Student: A tryptophan in a long loop stands out at this site on the cysteine-rich CPCC domain-containing protein from Actinomycetes. The target sequence is: MSDHYPCPCCGHRVLDAMPGSYEICPICFWEDDGIQFRRPASPVGANRVSLIEAQQNYQDFGACDRHGSQYVRPPAADESLDPAWRPIDPTRDSFEDWDSDERAPWPDDRSVLCWWLPTFWRRDHPAS

The starting template, a 64-residue minibinder, is: RTVMALQKEEFAKENPEDAALVKQVEELMKQGRLGSMTPEQRAALIRFSAFRQFTKREFALLLQ

In silico complex, binder last:
């Protein structure tokens, strides 16, 4: 059993809890903000960029945003990439609009919020 | 205990009306009714978000 959860931005197993823990990833400087996790296109939250943009930024220059790039570090040997984790795929993964009315409170089983798990509650989105 | 908890305390000291509006937004979020924000509530949330974004590192260092 893993003792750590993947950072939503970089996928490395560094968080003690998620989603919505408000922990800050030491590898990419992403803060696990519940608004931006549940609504990954949200510009509103603890981070200067949306989660979708942050994932691309990490691949491009190793941090969730340019302001965090001087405060990050490479993953340690025991901070492996979670093999189940993947970045968001907008053609498969559907999310709530950040300011829309949706469901009642956070679900008891928070794994339904995790796009990389088979429990993800918003199935492959509509065909274009 | 968290960066966000310290940020809420400091934000409320300097921006009490906005902090009250953010509290109302937090209740809407619990209910899944974020789309029901008034324009004033939305603006307060955006200002709190900006405050959090600009102060995140400083408060993170204070907690260490």
């Amino acid at each position: 059993m893993s003792d750590h959860y993947p950072c939503p931005c970089c996928g490395h197993r560094v968080l003690d809890a998620m989603p919505g823990s408000y922990e800050i990833c030491p590898i990419c400087f992403w803060e696990d903000d519940g608004i931006q996790f549940r609504r990954p296109a949200s510009p509103v939250g603890a981070n200067r960029v949306s989660l979708i943009e942050a994932q691309q930024n990490y691949q491009d220059f190793g941090a969730c945003d340019r302001h965090g790039s001087q405060y990050v570090r490479p993953p340690a040997a025991d901070e492996s990439l979670d093999p189940a984790w993947r970045p968001i795929d907008p053609t498969r993964d559907s999310f709530e609009d950040w300011d829309s009315d949706e469901r009642a409170p956070w679900p008891d089983d928070r794994s339904v919020l995790c796009w990389w798990l088979p429990t993800f509650w918003r199935r492959d989105h509509p065909a274009s | 205990r968290t960066v966000m908890a310290l940020q809420k305390e400091e934000f409320a000291k300097e921006n009490p009306e906005d902090a009250a509006l953010v509290k109302q937004v937090e209740e809407l979020m619990k209910q899944g009714r974020l789309g029901s924000m008034t324009p004033e509530q939305r603006a307060a949330l955006i200002r709190f978000s900006a405050f959090r974004q600009f102060t995140k590192r400083e408060f993170a260092l204070l907690l260490q």

How are its mutants judged?

Tutor: Each is compared with the template, meaning the best design so far. Structures and binding changes alike are computed rather than measured, with outcomes reflecting how a prediction model scores each interface.

Student: In the binder's loop, S36 just grazes target D101. What does S36D do?

Tutor: It is predicted to strengthen binding greatly, and it enters the template. The aspartate has no stable target partner in this model, so the contacts leave the gain unexplained.

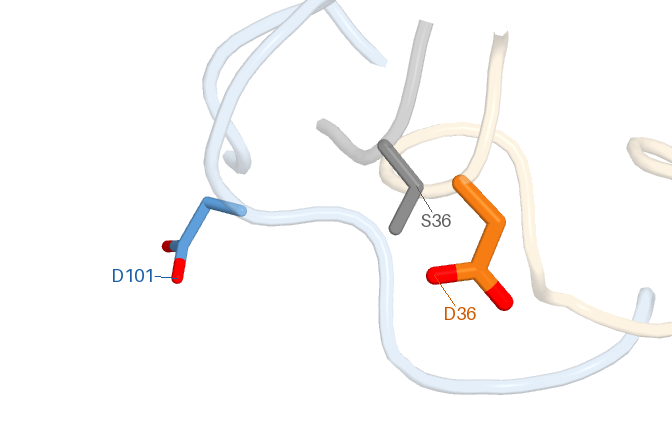
S36D beside target D101, with the old side chain gray, the new one orange and target residues blue. Throughout, dashed lines are the polar contacts of just the one model drawn; some don't hold up in repeat predictions, and the text doesn't count them.

Student: Binder R52, in helix 3, forms salt bridges with target E31 and D33 and rests against A46. What about R52M?

Tutor: That mutant is far inferior by the score, and it cannot be placed reliably on the target. Methionine is long but uncharged, so losing the salt bridges is the likely cause.

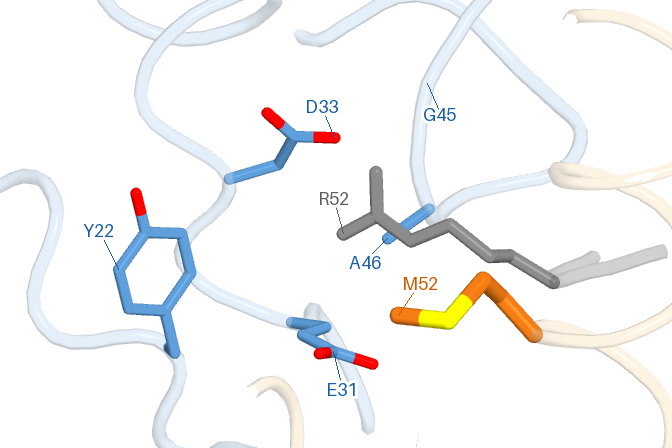
R52M with target Y22, E31, D33, G45 and A46.

Student: And K30R, in binder helix 2, where lysine brushes target P105 and W106?

Tutor: Predicted binding is essentially unchanged, so K30 stays. The arginine hydrogen-bonds to target W106 backbone to backbone, which requires no particular side chain.

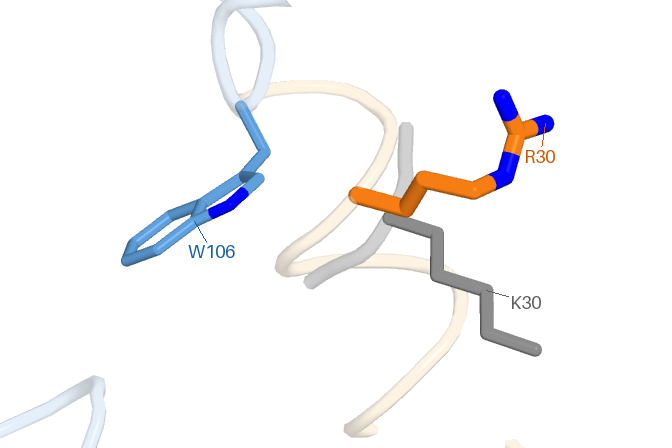
K30R with target W106.

Student: R57N changes a helix 3 residue lying against target F29 and Y71. How does it fare?

Tutor: It is predicted to weaken binding. Asparagine keeps those aromatic neighbours and adds a hydrogen bond to the backbone of target H67, so the contacts offer no clear reason for the decline.

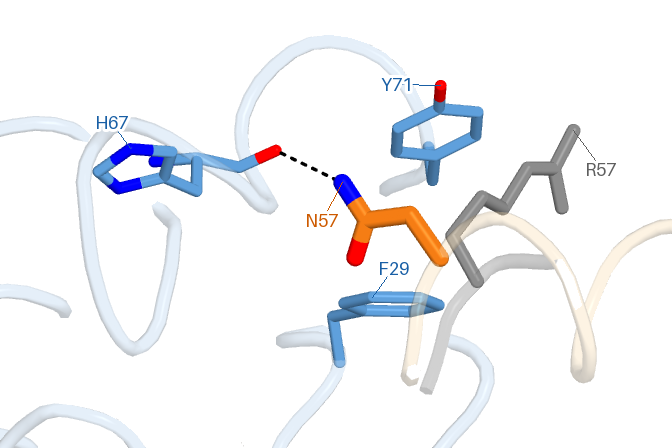
R57N with target F29, H67 and Y71.

Student: Suppose R52Y puts tyrosine in place of the arginine paired with target E31 and D33?

Tutor: Binding is predicted to weaken sharply, and no dependable pose emerges. Tyrosine can donate a hydrogen bond, but that probably cannot replace a positive charge beside these carboxylates.

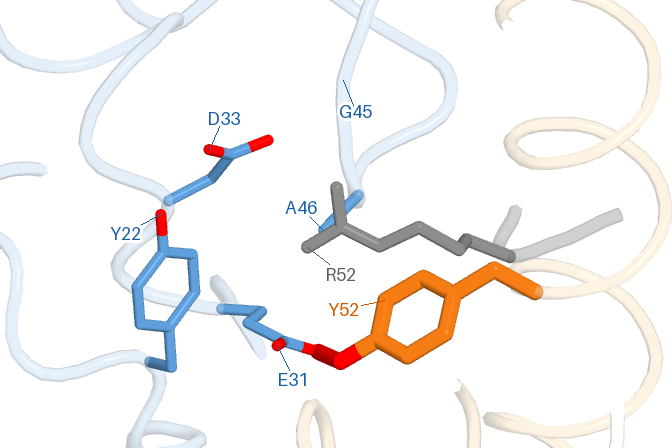
R52Y with target Y22, E31, D33, G45 and A46.

Student: In binder helix 1, V3 leans on target I24. What happens with V3L?

Tutor: The mutant is much inferior by the score, with its position on the target uncertain. Leucine reaches farther and branches differently, so it may fit poorly where valine sits.

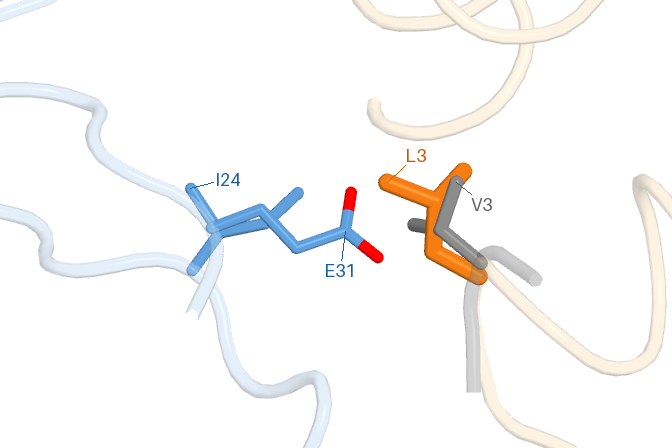
V3L, laid onto the template's pose, with target I24 and E31.

Student: Q53, in helix 3, hydrogen-bonds to the target backbone at P43, G45 and N47. It also lies against N47 and R48, and its own backbone bonds to R48. What does Q53I do?

Tutor: It is predicted to weaken binding severely, leaving no trustworthy arrangement of the complex. Glutamine's amide both donates and accepts hydrogen bonds, and a hydrocarbon side chain presumably leaves that target loop unsatisfied.

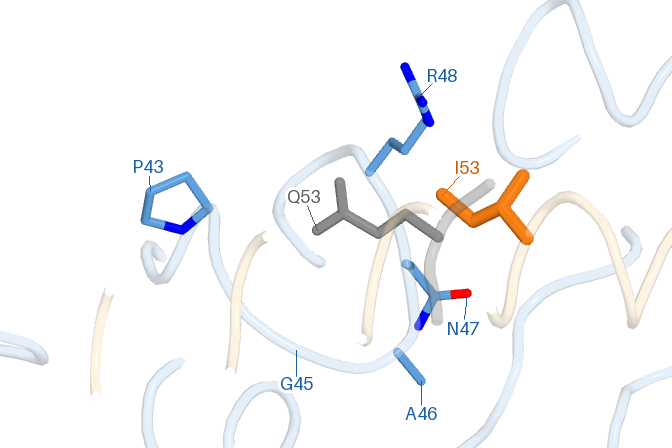
Q53I with target P43, G45, A46, N47 and R48.

Student: G32, in the binder's loop, skims target E102, R103, A104 and P105. How does G32N compare?

Tutor: By the score it is far inferior. Only faint contacts with target A104 and P105 remain. The loop may need glycine's small size or backbone freedom, though such light contacts cannot settle that.

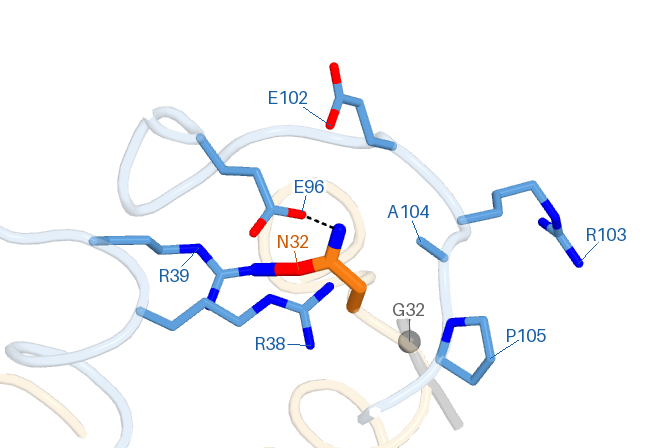
G32N with target R38, R39, E96, E102, R103, A104 and P105.

Student: What of R52I, at the arginine that meets target E31, D33 and A46?

Tutor: A large weakening of binding is predicted, and the binder's placement is unresolved. Short, branched and neutral, isoleucine seems to offer the acidic patch no partner.

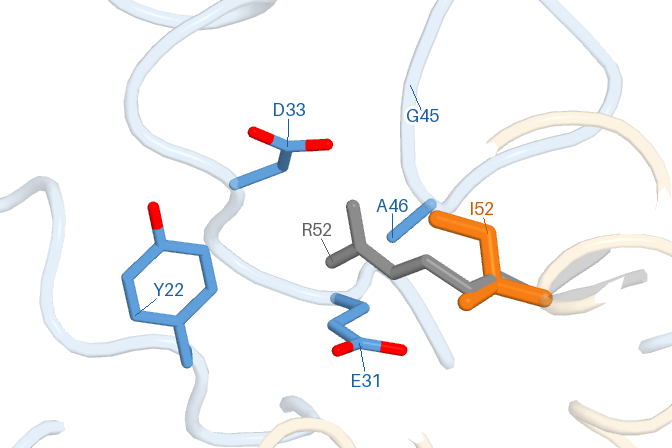
R52I with target Y22, E31, D33, G45 and A46.

Student: Q53H puts histidine where glutamine bonds to the target backbone at P43, G45 and N47. What follows?

Tutor: This mutant is far inferior by the score and has no reliable pose. Taken with Q53I, it suggests that polarity alone is insufficient, and that the reach and geometry of the amide matter.

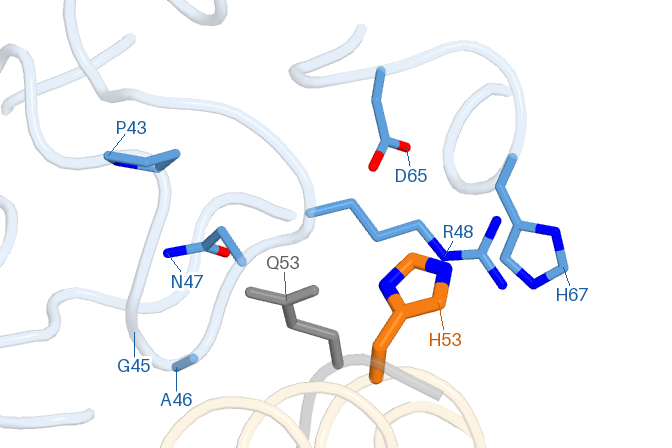
Q53H with target P43, G45, A46, N47, R48, D65 and H67.

Student: L45, in helix 3, nestles against target I35 and V44. What is the result of L45W?

Tutor: It is predicted to weaken binding. Tryptophan keeps I35 but loses V44. Binder S49 also loses contact with V44, and binder R52 loses its salt bridge to target E31, so the bulky ring may be displacing its neighbours.

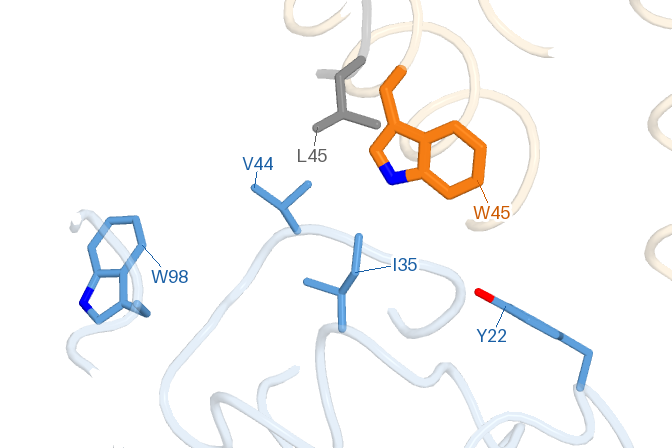
L45W with target Y22, I35, V44 and W98.

Student: Farther along helix 3, A60 hardly reaches target I24. What about A60Y?

Tutor: The mutant is superior by the score and becomes the template. Tyrosine lies against target I24, F29 and Y71. Covering that hydrophobic surface apparently outweighs the loss of the bond between binder Q53's backbone and target R48.

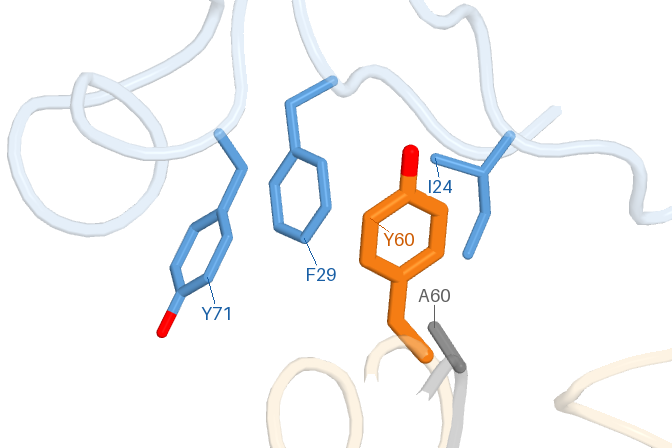
A60Y with target I24, F29 and Y71.

Student: Binder R57 now contacts target F29, H67 and Y71, bonds to the H67 backbone, and sits near target R48. What does R57A do?

Tutor: It is predicted to strengthen binding, and it is carried forward. Alanine still touches F29 and Y71, and binder Q53 regains its backbone bond to R48, although binder Y60 loses Y71. Relief of repulsion from R48 may help, but R57N also removes the charge and is inferior. Alanine's small size, its preference for helices or the presence of Y60 could make the difference.

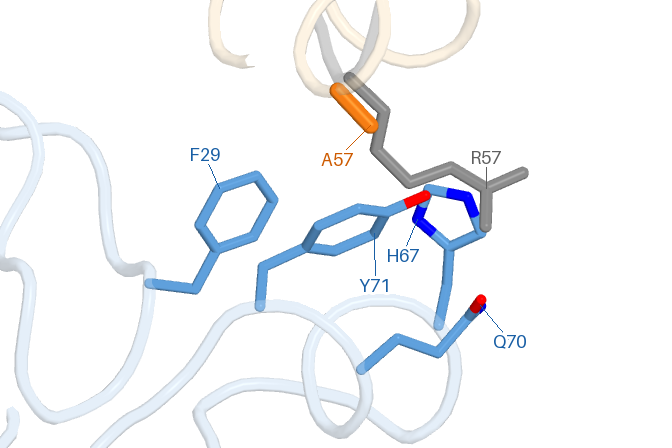
R57A with target F29, H67, Q70 and Y71.

Student: In this template, R52 still pairs with target E31 and D33 and touches A46. How does R52F fare?

Tutor: It is inferior by the score. The ring settles against target Y22 and A46, but this probably cannot repay the lost charge pairing. Binder D36 also loses a salt bridge it has in the template with target R103, and binder Q53 loses its bond to target P43.

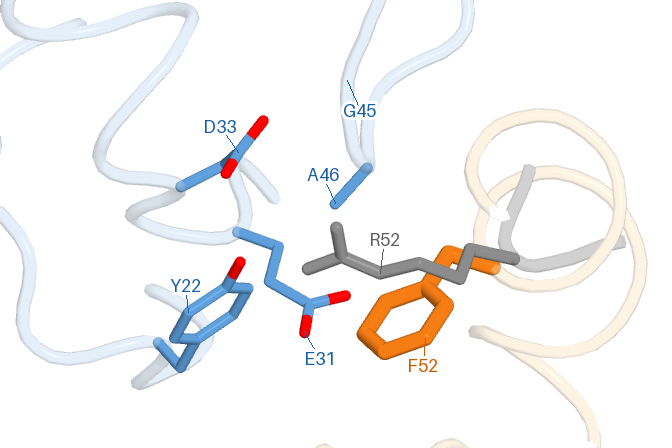
R52F with target Y22, E31, D33, G45 and A46.

Student: Binder K30 now shares a backbone hydrogen bond with target W106. What does K30R do in this setting?

Tutor: The mutant is about level by the score, so lysine remains. Arginine only brushes target P105 and W106, and the choice between these basic side chains appears to matter little.

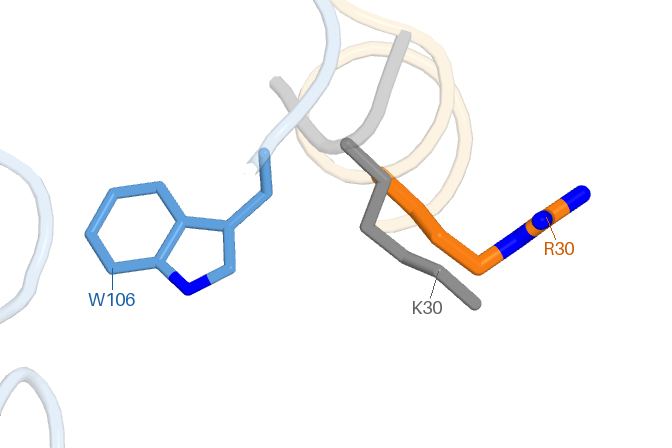
K30R with target W106.

Student: M29, in binder helix 2, rests on target I35. And M29D?

Tutor: That substitution is predicted to strengthen binding and is kept. Aspartate forms a salt bridge with target R39 and a hydrogen bond with W106. Meanwhile, binder L34 gains contact with target I35, and binder L45 with target W98. The likely benefit is new polar pairing while the leucines keep I35 covered.

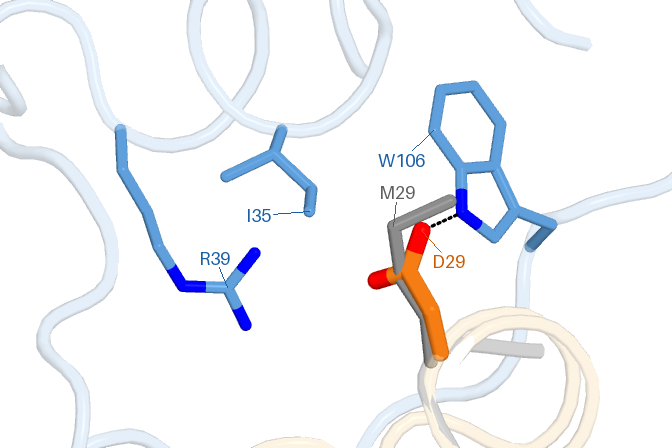
M29D with target I35, R39 and W106.

Student: Which design ranks highest overall?

Tutor: The one carrying M29D, S36D, R57A and A60Y, which is far superior to the start by the score and has a confidently predicted interface. Its sequence is: RTVMALQKEEFAKENPEDAALVKQVEELDKQGRLGDMTPEQRAALIRFSAFRQFTKAEFYLLLQ

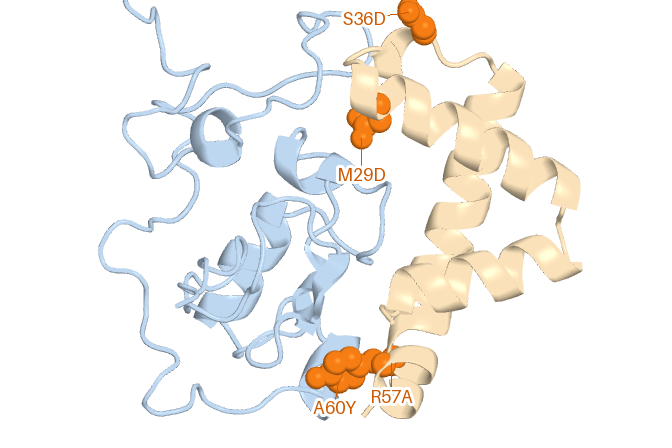
The final complex, with the target pale blue, the binder pale orange and side chains that differ from the start as orange spheres.

Student: So what does this target want from a binder?

Tutor: The predictions favor a polar core on helix 3, with arginine at 52 for target E31 and D33, and glutamine at 53 for the target backbone at P43, G45 and N47. Binder S49 and K56 add hydrogen bonds nearby, though no mutant tests them.

Around that core, they favor hydrophobic side chains sized to their places: valine at 3 against target I24, leucine at 45 against I35, V44 and W98, alanine at 57 against F29 and Y71, and tyrosine at 60 over I24 and F29. Aspartate is favored at binder positions 29 and 36, facing target R39 and R103 in the final model.

They argue against giving up the charge at binder position 52, the amide at 53 or the glycine at 32, and against asparagine at 57 or extra bulk at 3 and 45.